Side-chain changes in a nanobody against a Pseudomonas NTF2 fold immunity protein

The target is an NTF2 fold immunity protein from Pseudomonas: MKTETSKQVLIDFLTRMHHWEDAFYHKQEELDENGEDDSETVKEYKKQLEAIFEEFTINDSKNSERIIDMGCTFPTTYNPNDKIIPVEINDNEAVYLVEQSTGFKSTFRFTLTKSKETWFILKKERLTHNTTWARSTI

The starting binder is a nanobody (VHH): EVQLVESGGGLVQPGGSLRLSCTASGMILEILAMGWYRQAPGNQRELAATIYGSGRTEYADSVKGRFTISRDKNTVYLQMNSLKPEDTAVYYCHLFAYLSETVAVDYWGQGTQVTVSS

The predicted pose of the binder on its target:
Amino acid sequence: MKTETSKQVLIDFLTRMHHWEDAFYHKQEELDENGEDDSETVKEYKKQLEAIFEEFTINDSKNSERIIDMGCTFPTTYNPNDKIIPVEINDNEAVYLVEQSTGFKSTFRFTLTKSKETWFILKKERLTHNTTWARSTI
Amino acid sequence: EVQLVESGGGLVQPGGSLRLSCTASGMILEILAMGWYRQAPGNQRELAATIYGSGRTEYADSVKGRFTISRDKNTVYLQMNSLKPEDTAVYYCHLFAYLSETVAVDYWGQGTQVTVSS
């Protein structure tokens, strides 16, 4: 039960972010339509996002940019319905491709690392037009 | 076709305990998240506790240390200890699951009333 796989952790992250992005986007849209201030909503959702990142990502300043700029799109950036392709899976490191089925249809590369029996996202990269990998905001 | 059968709930004094359960039935390929959201009168539905496919759990800050979620196959349990009046709400079982490899869907139960009152 407590033995997790790197794929399950990636899917959990995608699932949790998917629901967070959807909820935040639609709440902001509702407030905007009603002409209401969003400052309390932003504070609440930022706290939720910080908790997700603390749980799922390695503590690195490069991984914190999404918390500073909390922009969301519709369709969401993350969707567990996206195609997940294993590239390399070891005892302590795992690499997956995630092919967005909606939106910009980007290909992401997630690198996960295992620390004390717990998997964390080390970094996310995006496939560029030049077929190279660039560090991407998580 | 997918059905959620909820049980538990009721009236309890502050400091008491309750145990909720929810069983998912139907054609489900894989459970991605299962747990409870709660809604007090006049409030929006909010997360209380969820267990994910990896076995990782998520709790609202207001219930951490008091609530424990667990899963056995397609059934989840919520042990609610040290209950407070502010825990009073309708608790809705939530399922997020793949029905096929690329189709994941949210399902909601009918809700179970939990009332914490002296």

Residues are numbered sequentially along each chain, without an antibody numbering scheme. The site combines a helical surface, including target Q8, I11, D12, T15, R16, H19 and E55, with a loop bearing target P80 and N81. The binder's CDR2 loop lies against the helices, while CDR3 reaches from target T15 and H19 to that loop.

All structures and binding outcomes here are computational estimates, and none has been measured. Each trial modifies the best design so far, called the parent sequence, and is compared with it.

Trial 1. The change Y52F removes the hydroxyl from a CDR2 tyrosine that rests against target D12, T15 and R16. The variant scores far below the parent sequence. It cannot be placed reliably on the target, so its contacts are unknown. In this setting, the hydroxyl may help the ring suit its polar surroundings.

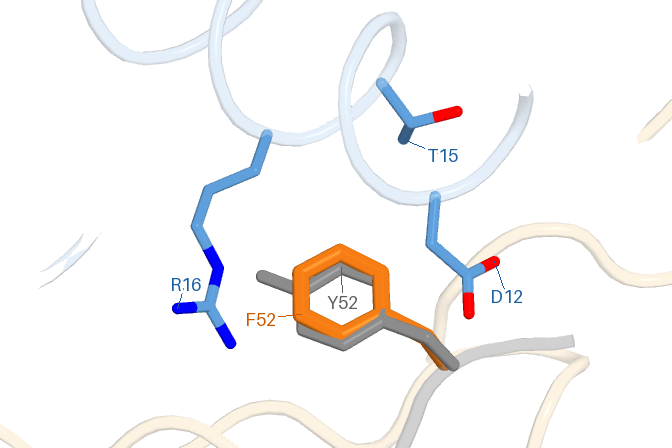
Y52F beside target D12, T15 and R16, with the old side chain in gray, the new one in orange and target residues in blue. Each close-up shows one of several predicted models, with close polar atoms joined by dashes; the discussion ignores those that don't recur across predictions.

Trial 2. R56G removes a CDR2 arginine that forms salt bridges with target E4 and E55, lies against V9 and F56, and hydrogen-bonds to the backbone of E55 and W119. This is expected to reduce affinity greatly. No dependable binding geometry emerges, probably because glycine supplies neither the charge nor the reach for those interactions.

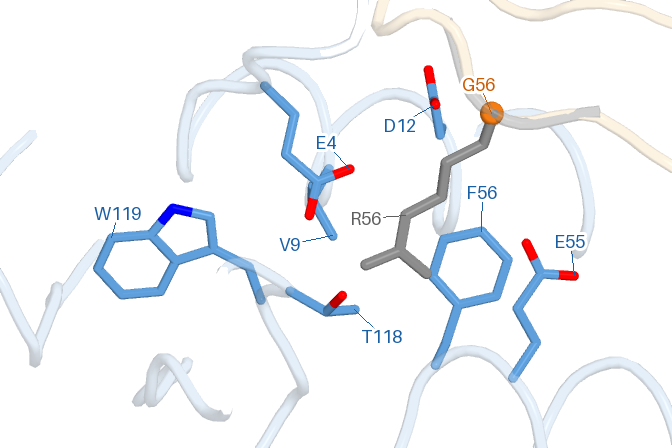
R56G, overlaid on the parent's pose, near target E4, V9, E55, F56 and W119.

Trial 3. Y52K and G53Y alter neighboring CDR2 positions. Binder Y52 contacts target D12, T15 and R16, and the backbone of G53 hydrogen-bonds to target D12. Together the changes score far below the parent sequence. The modelled complex is uncertain, and the effect of trading a ring for a flexible, charged chain cannot be separated from that of adding bulk next door.

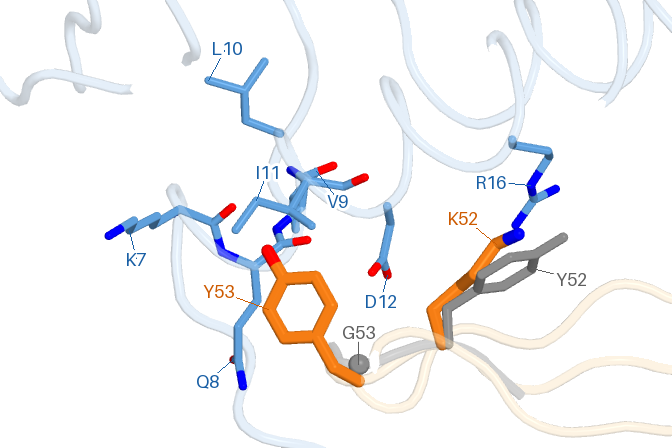
Y52K and G53Y, overlaid on the parent's pose, near target Q8, I11, D12 and R16.

Trial 4. In CDR3, Y98V replaces a tyrosine that leans on target P80 and hydrogen-bonds to its backbone. The change is expected to reduce affinity sharply, and it leaves the binder's placement unresolved. Valine is short and has no hydroxyl, so it plausibly fails to engage the target loop as tyrosine does.

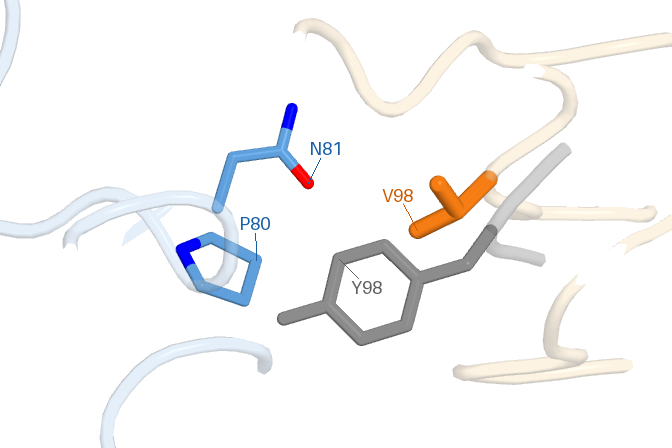
Y98V beside target P80 and N81.

Trial 5. Y98W puts a larger aromatic ring in place of the same tyrosine, with its packing and hydrogen bond at target P80. The result scores far below the parent sequence, with no trustworthy pose. Aromatic character alone seems insufficient, and the fit may depend on tyrosine's particular shape and hydroxyl position.

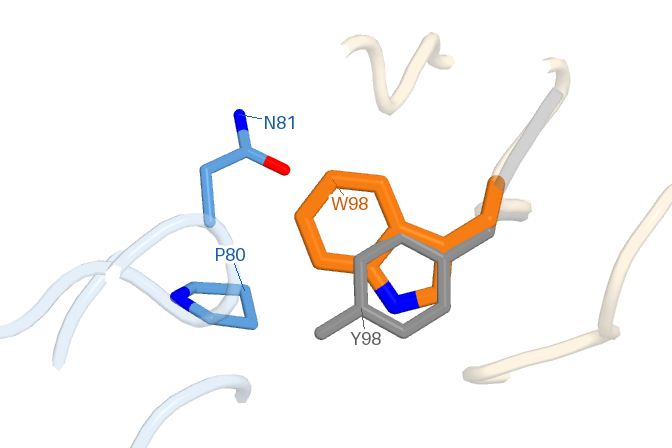
Y98W, overlaid on the parent's pose, beside target P80 and N81.

Trial 6. R56P substitutes proline for the binder arginine that bridges target E4 and E55. Proline here is expected to reduce affinity substantially. New contacts cannot be assigned, but the loss of charge pairing is a likely cause, and proline may also constrain the CDR2 backbone.

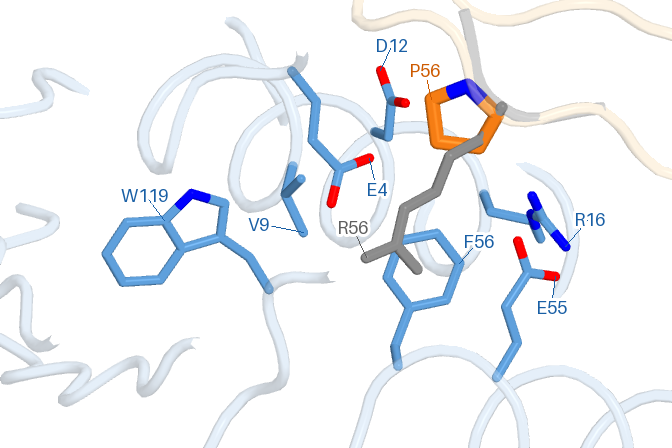
R56P, overlaid on the parent's pose, near target E4, V9, E55, F56 and W119.

Trial 7. S54N lengthens a CDR2 serine that touches target Q8 and hydrogen-bonds to target D12 through both backbone and side chain. This variant scores far below the parent sequence and has no reliable docking arrangement. The larger amide may be unable to reproduce the close approach of the serine hydroxyl to the carboxylate.

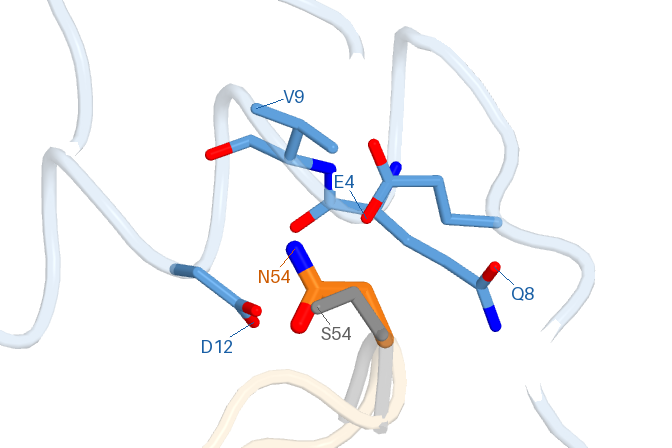
S54N, overlaid on the parent's pose, near target E4, Q8, V9 and D12.

Trial 8. R56S places a small polar residue where the binder's arginine reaches target E4, E55 and W119. It is expected to reduce affinity greatly, and the pose is again uncertain. The similar results for glycine, proline and serine suggest that the missing arginine matters more than any particular backbone effect.

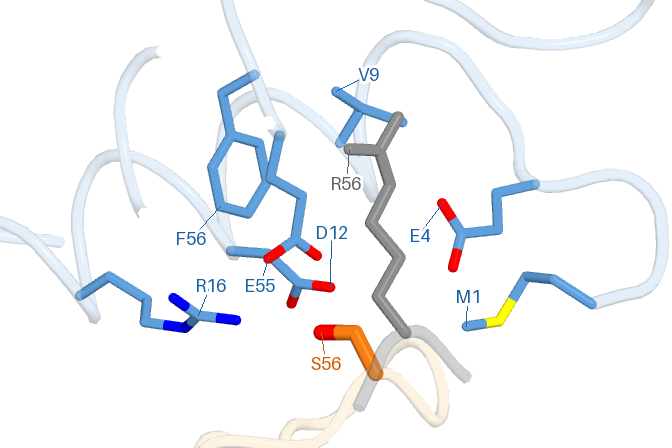
R56S near target E4, V9, E55 and F56.

Trial 9. T102Q extends a CDR3 residue that only grazes target N81. The variant scores above the parent sequence and is carried forward. Binder Q102 brushes target N81, D82, K83 and I84. A longer polar side chain may suit this stretch, although such light contacts do not really explain the gain.

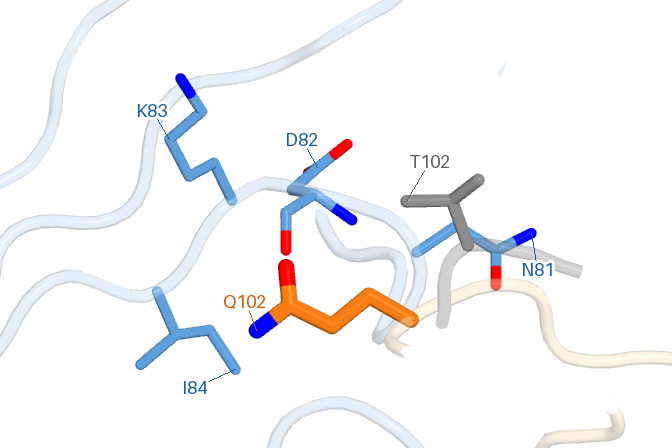
T102Q beside target N81, D82, K83 and I84.

Trial 10. Y52F returns, now in a binder carrying Q102, and again alters the ring lying on target D12, T15 and R16. It scores far below the parent sequence. No convincing pose is found, so Q102 apparently does not compensate for the missing hydroxyl.

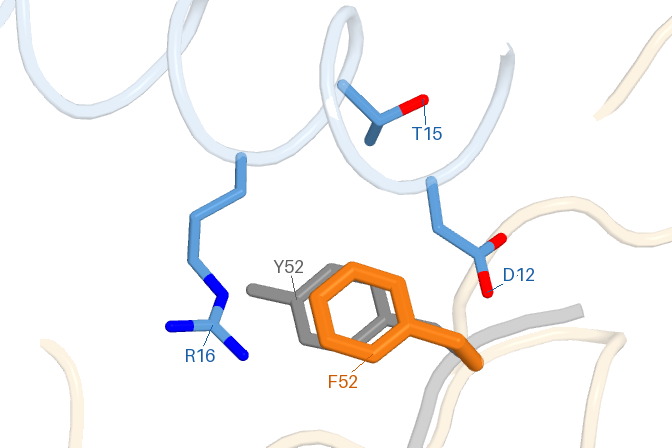
Y52F beside target D12, T15 and R16.

Trial 11. A33M and Y52F are made together. Binder A33, in CDR1, scarcely reaches target T15, while Y52 sits against target D12, T15 and R16. The pair is expected to enhance affinity, and both changes enter the parent sequence. M33 packs against target T15 and H19, and F52 retains D12 and R16. Elsewhere, binder Q44 meets target K27, and binder Q102 now rests on target N81 and hydrogen-bonds to its backbone. Comparison with trial 10 isolates A33M as the change that makes F52 acceptable, perhaps because methionine takes over the packing at T15. Whether F52 adds anything is unknown without A33M alone.

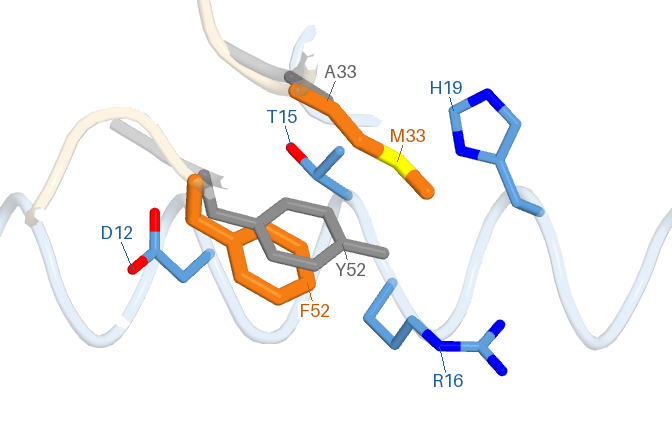
A33M and Y52F beside target D12, T15, R16 and H19.

Trial 12. S54E and R56N replace the serine that hydrogen-bonds to target D12 and the arginine that pairs with target E4 and E55. The combination scores far below the parent sequence and yields no dependable model of the interface. Adding negative charge while removing positive charge probably suits this acidic patch poorly, though neither change can be blamed separately.

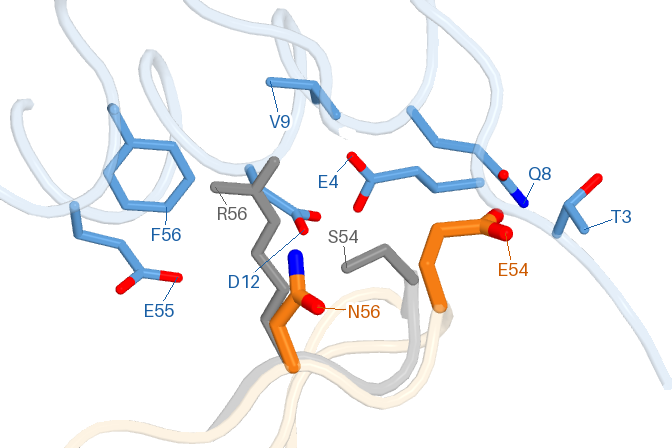
S54E and R56N, overlaid on the parent's pose, near target E4, Q8, D12 and E55.

Trial 13. G53Y adds a large side chain where the parent's glycine now makes only faint contact with target D12. The change is expected to enhance affinity greatly and is kept. Binder Y53 lies against target Q8 and I11 and makes a backbone hydrogen bond to D12, while binder S54 regains its contact with Q8. The ring probably covers helical surface that glycine leaves open. Its poor showing in trial 3 may therefore reflect the accompanying Y52K or the different parent sequence.

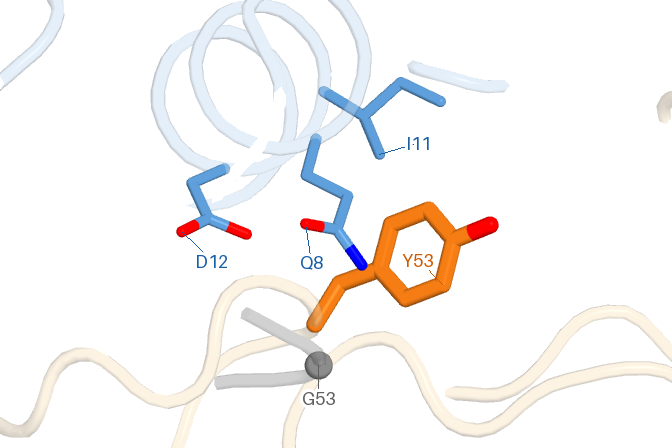
G53Y beside target Q8, I11 and D12.

Trial 14. E58W and Y98Q affect separate parts of the site. Binder E58, in CDR2, packs and forms a salt bridge with target R16, while Y98 rests on target P80 and bonds to its backbone. The variant scores far below the parent sequence. W58 only skims target R16 and E55, and Q98 hydrogen-bonds to target N81 instead of P80. Binder L32 also loses its packing on target I11, and Q102 loses its packing and hydrogen bond at N81. Either the missing salt bridge or the altered loop contacts could be responsible, or both.

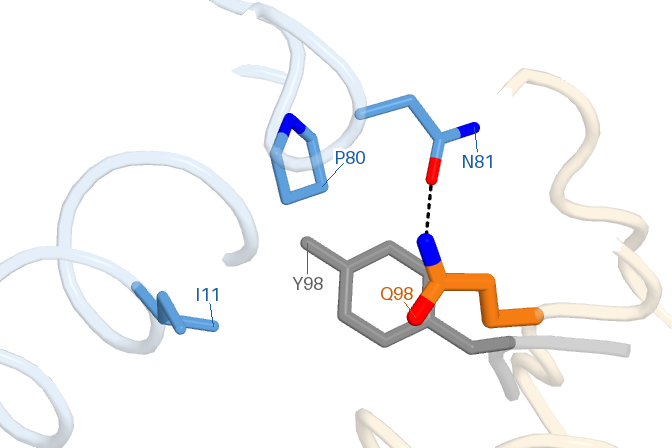
Y98Q with target I11, P80 and N81.

Trial 15. F52L exchanges the ring that contacts target D12 and R16 for a branched aliphatic side chain. Predicted affinity is essentially unchanged, and the parent sequence keeps F52. L52 touches the same target residues. Binder E58 now contacts target E55, bringing like charges close, and binder V103 loses a backbone hydrogen bond to target N81. With M33 and Y53 present, nonpolar packing at position 52 appears sufficient without a ring.

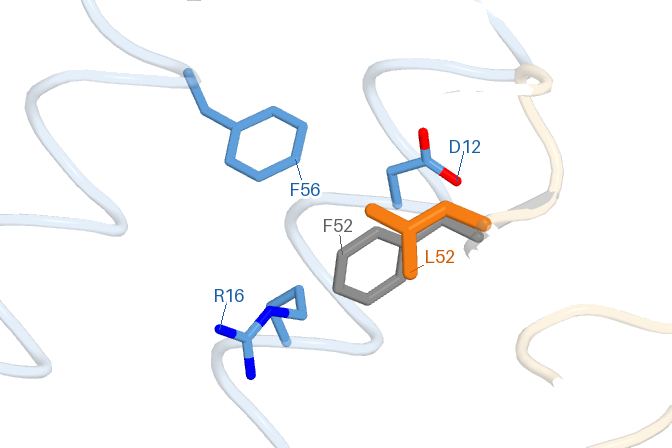
F52L near target D12, R16 and F56.

The best design carries A33M, Y52F, G53Y and T102Q, scores far above the starting nanobody, and has a confidently predicted interface: EVQLVESGGGLVQPGGSLRLSCTASGMILEILMMGWYRQAPGNQRELAATIFYSGRTEYADSVKGRFTISRDKNTVYLQMNSLKPEDTAVYYCHLFAYLSEQVAVDYWGQGTQVTVSS

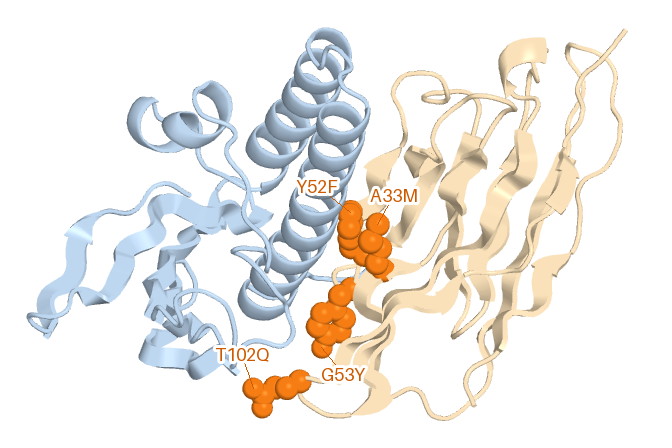
The final complex, with the target in pale blue, the binder in pale orange and side chains that differ from the start as orange spheres.

At the target's charged helical surface, the predictions favor complementary side chains in CDR2: a long, positive R56 for target E4 and E55, and a small hydroxyl-bearing S54 for target D12. Binder E58 and framework D61 pair with target R16 and K47, respectively, although their individual contributions are untested. For packing, the predictions favor tyrosine at binder position 53, over target Q8 and I11, and methionine at 33, against target T15. With those present, position 52 accepts phenylalanine or leucine.

At the target loop, the models prefer binder Y98 on P80 and the longer polar Q102 beside N81. Binder L32 and F96 add packing on P80, the backbones of V103 and A104 bond to N81, and D106 hydrogen-bonds to target H19. The predictions argue against short, uncharged replacements for R56, larger residues at 54, valine or tryptophan at 98, and removing the Y52 hydroxyl while position 33 is still alanine.